# Side-chain swaps in a minibinder against a Thermoprotei JAB1/MPN/MOV34 protein

A lone histidine stands out among the largely aliphatic and acidic residues at this site on the JAB1/MPN/MOV34 metalloenzyme domain-containing protein from Thermoprotei. All structures and outcomes below are computed, and none has been tested experimentally.

Target sequence: MIKEVVIPKVIIEIFNSLVDISNVELVGLLLGSIRYGSIYVEEIVIGENIDYSPISFRLDPHAIITTYDLAKTLNLDIVALIHSHPAPPYPSPKDLTGMRLWPIPWVIVDSITREVRVWVLEEGLVEVKLLIT

Starting minibinder, 89 residues: MDLDEAKKVARDAFEKLFPAASPDSLARFVDILAKHFSTVTTTHDPDTDTNTYEFKAAVGGTLFTLRLIFDDPKNTKYKILSIRSQDLQ

Structure prediction before any mutation:
Amino acid sequence: MIKEVVIPKVIIEIFNSLVDISNVELVGLLLGSIRYGSIYVEEIVIGENIDYSPISFRLDPHAIITTYDLAKTLNLDIVALIHSHPAPPYPSPKDLTGMRLWPIPWVIVDSITREVRVWVLEEGLVEVKLLIT
Amino acid sequence: MDLDEAKKVARDAFEKLFPAASPDSLARFVDILAKHFSTVTTTHDPDTDTNTYEFKAAVGGTLFTLRLIFDDPKNTKYKILSIRSQDLQ
């Protein structure tokens, strides 16, 4: 069971900068390692949102395959998904559908307030502790 | 590829990724990263027919590795943008 996600401050700042210049929901994958129930993020990969929408996203499958290959080359894991939407940082119904298919932690950013929360869907929806370093 | 040409590839990729971004905001972001670029490498994968451009920049004790991956050898289809952050000590 994942007890926390640790994200370098600079990665959050980069994501927020890209959200500021984007007219669509921004989506990415976080690469890192898992040690003793803690996720340590080292890299963000941003793929094309093929929904082309400010209120929904769908990550290009080609970006997913390429990210998997990149993670393998760097000896990292895909440890979380990150995306933004103009709403409080809680999973939307569409997010919950995606989390059932990919039950890694989801980092959700409110693109208006910049509030960030982390969620995982196990037996039910559980918030995961976030540490920004 | 020389550094100036590589910077144009990066700027063009960011413009394609964020077509609604103001030119000034995008230019400032790219210029900050490009100010510190020390190396540019290009790798071609013949199995997937993809090109990878890798830029490294050190900003305030943090090493950024910006990675652009294109779906085709003519760099007409953008695939992913990757940014790796490592603390320098």
């Amino acid at each position: 069971m994942i007890k926390e996600v640790v994200i370098p401050k600079v990665i959050i700042e980069i994501f927020n900068s890209l959200v500021d210049i984007s007219n669509v929901e921004l989506v990415g994958l976080l690469l890192g390692s898992i040690r003793y129930g803690s996720i340590y993020v080292e890299e963000i990969v941003i793929g094309e949102n093929i929904d082309y929408s400010p209120i929904s996203f769908r990550l290009d499958p080609h970006a997913i395959i390429t990210t998997y290959d990149l993670a393998k080359t760097l000896n990292l894991d895909i440890v979380a998904l990150i995306h933004s939407h103009p709403a409080p940082p809680y999973p939307s119904p569409k997010d919950l559908t995606g989390m059932r298919l990919w039950p890694i932690p989801w980092v959700i950013v409110d693109s208006i307030t910049r509030e960030v929360r982390v969620w995982v869907l196990e037996e039910g929806l559980v918030e995961v502790k976030l540490l920004i370093t | 590829m020389d550094l100036d040409e590589a910077k144009k590839v990066a700027r063009d990729a960011f413009e394609k990724l964020f077509p609604a971004a103001s030119p000034d905001s995008l230019a400032r972001f790219v210029d900050i990263l490009a100010k510190h670029f020390s190396t540019v490498t290009t790798t071609h994968d013949p199995d997937t027919d993809t090109n990878t451009y890798e830029f490294k920049a050190a900003v305030g004790g943090t090493l950024f590795t910006l990675r652009l991956i294109f779906d085709d050898p003519k760099n007409t289809k953008y695939k992913i943008l990757s940014i790796r952050s490592q603390d320098l000590q």

The binder's fourth strand pairs with the target strand E42 to I46, while neighboring side chains reach target helices, including the one bearing H62. Each design swaps binder residues in the template, the best design so far, and is compared with it.

## Design 1: A21P and K79S

Together, A21P and K79S appear inconsequential for predicted binding, and the template stands. Loop position 21 loses its contact with target I21. On strand 4, K79 lies against target H62, whereas serine hydrogen-bonds to target T66. Binder K7 also gains a salt bridge to target E13, so gains may offset losses.

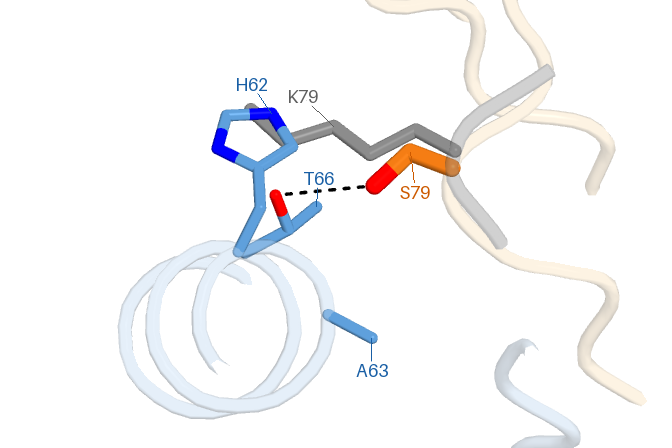
K79S near target H62, A63 and T66, with the old side chain gray, the new one orange and target residues blue. Only one of the repeated predictions is pictured each time, with dashes for its possible hydrogen bonds; the discussion ignores those that don't recur across predictions.

## Design 2: F18L and R67Q

When F18L and R67Q are modeled, the complex is destabilized. Loop residue F18 covers target L18, I21, S22 and L26, and R67 on strand 3 forms a salt bridge with target E43. Leucine is smaller and glutamine uncharged, but the variant cannot be placed reliably and neither swap is isolated.

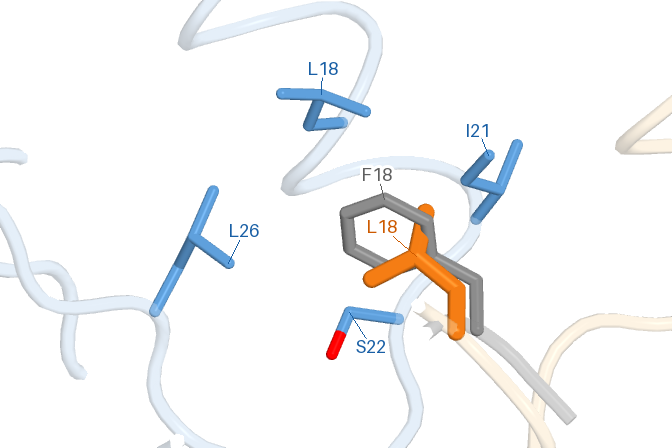
F18L with target L18, I21, S22 and L26.

## Design 3: F18L and S82L

The F18L, S82L variant is predicted to bind less tightly than the template. Besides losing the ring at 18, it lacks the strand 4 hydroxyl that hydrogen-bonds to target E43. Its placement is uncertain, and either loss could be responsible.

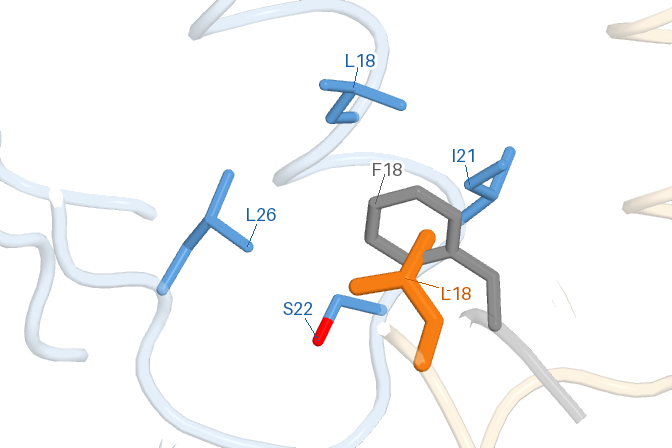
F18L beside target L18, I21, S22 and L26.

## Design 4: L81D

L81D appears strongly detrimental to predicted binding, leaving no dependable pose. L81 on strand 4 shares a backbone hydrogen bond with target I46. Aspartate could keep that bond in principle, but it favors strands poorly and probably brings charge into nonpolar surroundings.

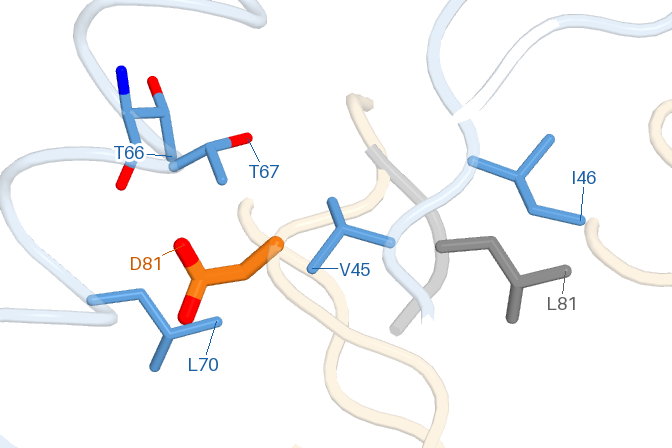
L81D laid onto the earlier design's pose, with target V45, I46, T66, T67 and L70.

## Design 5: F29P

With F29P modeled, the complex is essentially unaffected, and the swap is not kept. F29 on helix 2 rests against target L18, while proline only grazes target S17 and L18. The aromatic ring thus seems dispensable.

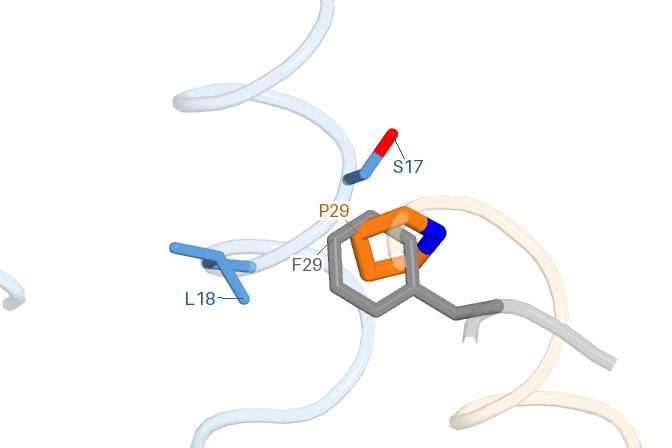
F29P with target S17 and L18.

## Design 6: I80F

The I80F variant is expected to bind less tightly than the template. I80 on strand 4 fits among target V45, A63 and T66, between strand and helix. No reliable pose emerges with phenylalanine, whose rigid ring may be the wrong shape for this space.

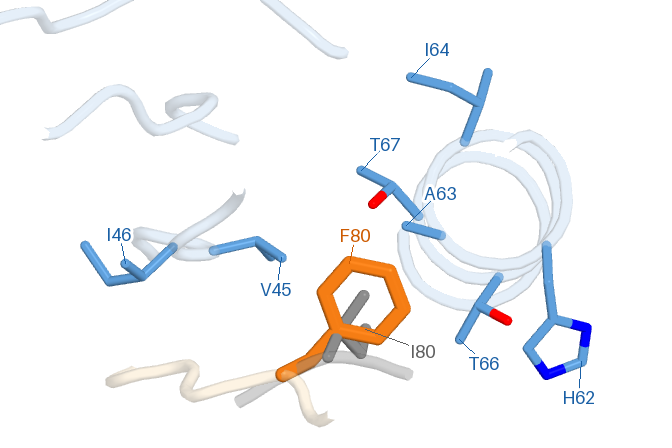
I80F with target residues including V45, A63 and T66.

## Design 7: A21G and I80R

A21G with I80R appears detrimental to modeled binding, and the pose is uncertain. Glycine removes the methyl group touching target I21, and arginine brings a long, charged side chain toward target V45, A63 and T66. Their effects cannot be separated.

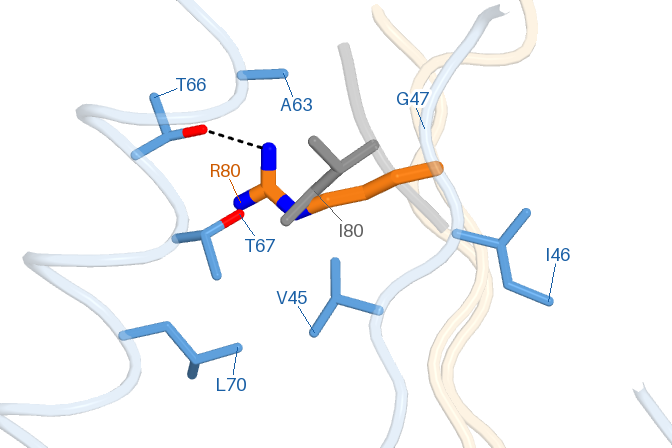
I80R with target residues including V45, A63, T66 and L70.

## Design 8: F18L and I83R

Modeling F18L with I83R greatly destabilizes the complex, leaving its arrangement unresolved. I83 on strand 4 contacts target I14 and pairs through its backbone with target I44. Burying charge there is plausibly costly, although the accompanying loss of F18 prevents firm attribution.

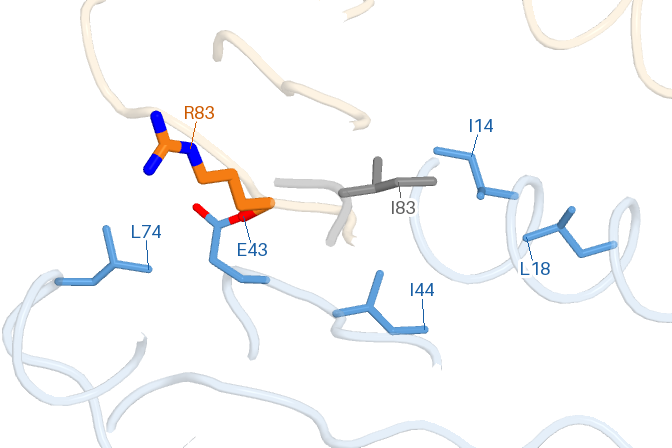
I83R with target I14, L18, E43, I44 and L74.

## Design 9: F18V

The F18V variant is predicted to bind about as tightly as the template, which stays. Valine loses the ring's hold on target L18, I21, S22 and L26. Binder K7, R11 and E15 instead reach target E13, S17 and I21, respectively, suggesting a compensating shift.

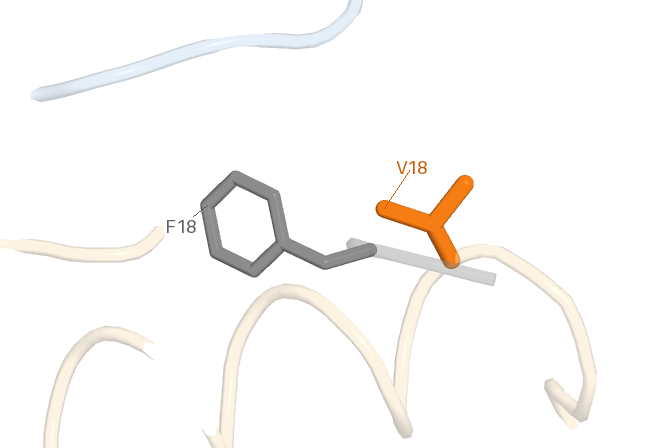
F18V with the old binder laid onto the new pose and no target residue close enough to draw.

## Design 10: F29S

F29S appears detrimental to predicted binding and yields no trustworthy pose. Serine replaces the ring against target L18 with a small polar group. Since proline is tolerated, nonpolar character may matter more here than size.

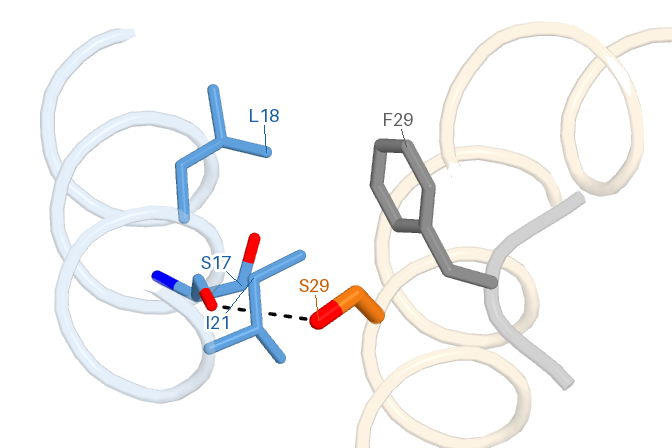
F29S with target S17, L18 and I21.

## Design 11: Y78F

When Y78F is modeled, the complex is stabilized, and this design becomes the template. The loop tyrosine only brushes target I46 and E48, and phenylalanine makes no persistent contact. Binder L17 now meets target I46 and G47, and binder P19 meets target Y52, so removing the hydroxyl probably helps indirectly.

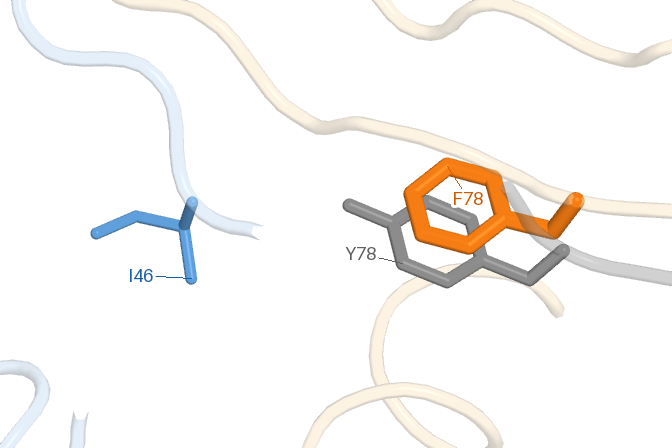
Y78F with target I46.

## Design 12: F18V

On the new template, the F18V variant is predicted to bind less tightly. Valine retains target I21 and S22 but loses target L18 and L26, and binder P19 leaves target Y52. New contacts from binder F14, L26 and F29 apparently fall short. The cost of this swap therefore seems to depend on its background.

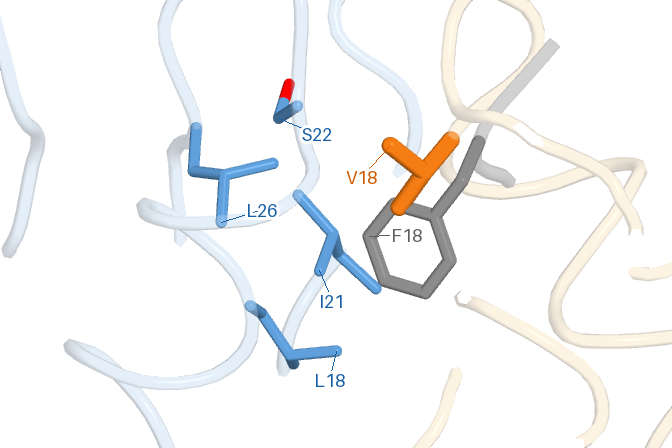
F18V with target L18, I21, S22 and L26.

## Design 13: A21S

A21S appears detrimental to computed binding. The loop alanine's nonpolar contact with target I21 gives way to a hydrogen bond with that residue's backbone. The bond may not repay the cost of stripping water from the hydroxyl.

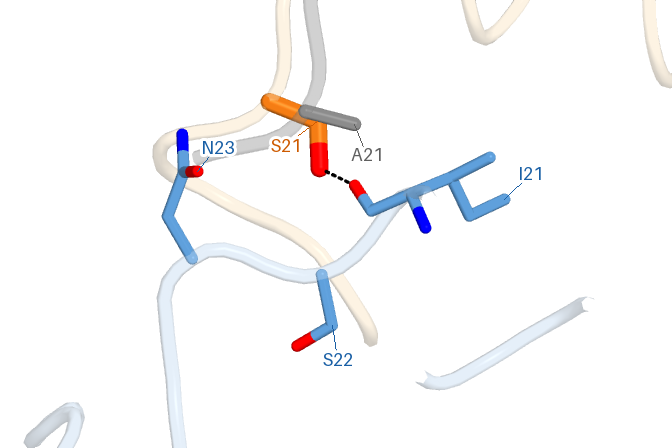
A21S with target I21, S22 and N23.

## Design 14: S85V

With S85V modeled, the complex is greatly stabilized, and the swap is carried forward. Both residues, late in strand 4, form a backbone hydrogen bond with target E42, but valine also nestles against target V10 and I11. Its branched, nonpolar side chain likely covers this hydrophobic patch while favoring the strand conformation.

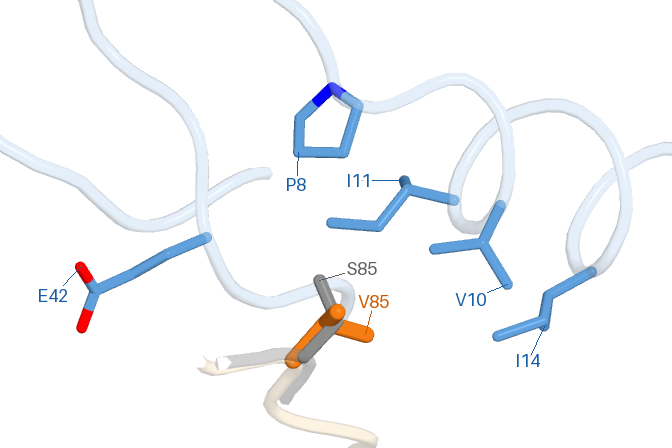
S85V with target P8, V10, I11, I14 and E42.

## Design 15: F64K

The F64K variant is expected to bind less tightly than the template. F64 on strand 3 leans against target V10, which lysine scarcely reaches. A flexible, charged side chain is probably a poor cover for this nonpolar spot.

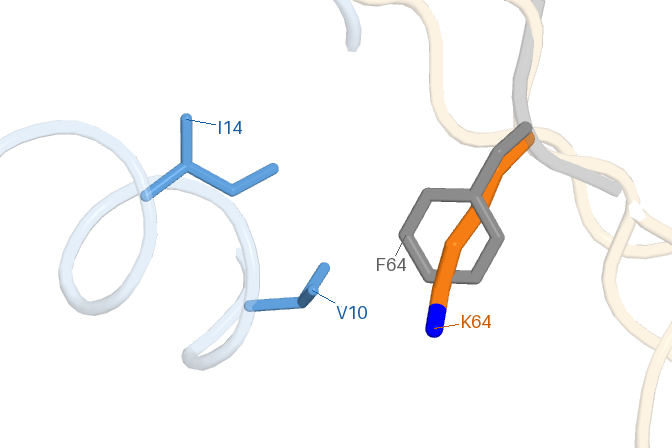
F64K with target V10 and I14.

## Design 16: D49N

D49N appears inconsequential for predicted binding and is not adopted. Neither residue at this strand 2 position maintains contact with the target, consistent with its charge mattering little.

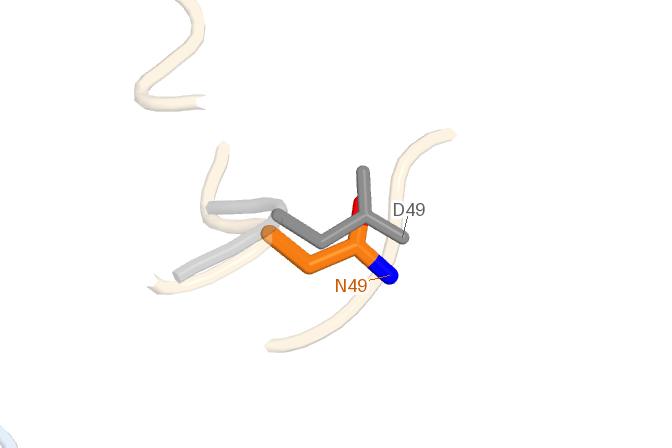
D49N, with no target residue near enough to draw.

## Design 17: S82T and V85S

When S82T and V85S are modeled, the complex is greatly destabilized. T82 preserves serine's hydrogen bond to target E43 and its contact with target V45. S85 keeps the backbone pairing but exchanges target V10 and I11 for target P8. Given design 14, losing valine is the likelier cause, though S82T is untested alone.

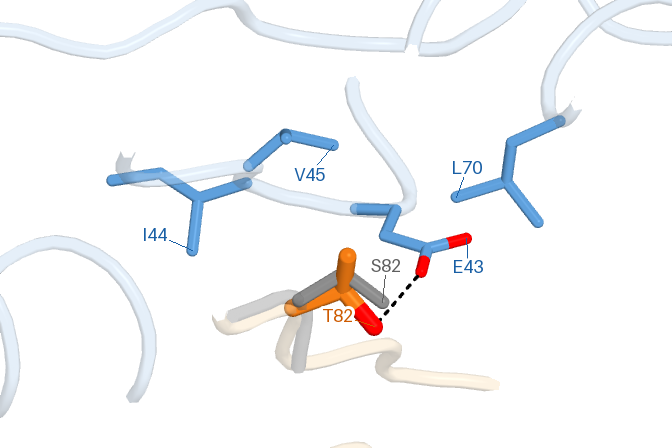
S82T with target E43, I44, V45 and L70.

## Design 18: L17W and D71S

The L17W, D71S variant is predicted to bind more tightly and becomes the template. On helix 1, leucine touches target I46 and G47, while the broader tryptophan spans target G47 and E48. Loop position 71 stays clear of the target. Binder K77 gains a salt bridge to target E48 as binder K79 loses one to target D60. Neither swap can be credited separately.

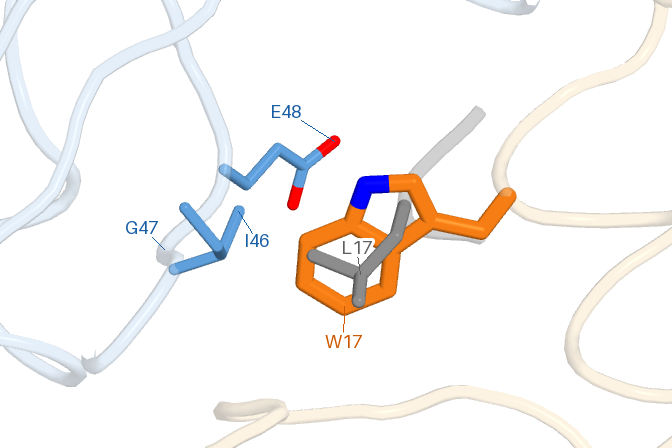
L17W with target I46, G47 and E48.

## Design 19: I80L

I80L appears strongly detrimental to predicted binding. Leucine touches the same target V45, A63 and T66, though the bridge from binder K77 to target E48 disappears. The contacts hardly explain so large an effect; isoleucine's branching near the backbone may better suit both strand and recess.

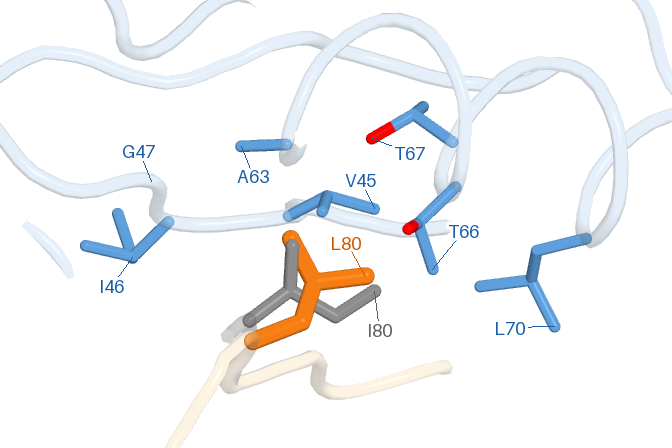
I80L with target residues including V45, I46, A63 and T66.

## The final design and what the target wants

Design 18 is the best overall, carrying L17W, D71S, Y78F and S85V. Its interface is modeled with confidence, and its predicted binding is far better than that of the start.

Final sequence: MDLDEAKKVARDAFEKWFPAASPDSLARFVDILAKHFSTVTTTHDPDTDTNTYEFKAAVGGTLFTLRLIFSDPKNTKFKILSIRVQDLQ

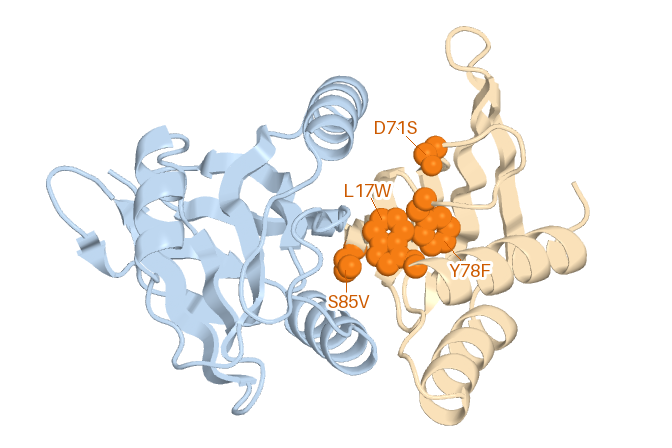
The final complex, with the target pale blue, the binder pale orange and side chains differing from the start as orange spheres.

The predictions favor a binder strand paired with target E42, I44 and I46 and lined with aliphatic side chains. Valine at binder position 85, against target V10 and I11, gives the clearest gain. Position 80 favors isoleucine specifically, and the best design retains L81 and I83.

Around that strand, the models favor binder F64 against target V10, F18 over target L18 and I21, alanine over serine at 21, and phenylalanine over tyrosine at 78. Binder W17 lies beside target E48, though its benefit is seen only with D71S. Binder R67 and S82 engage target E43, R84 engages target E42, and K77 engages target E48, but their individual worth is untested.

The predictions argue against charge at binder positions 64 and 81, and probably 80 and 83, against serine at 21, 29 and 85, and against leucine or phenylalanine at 80.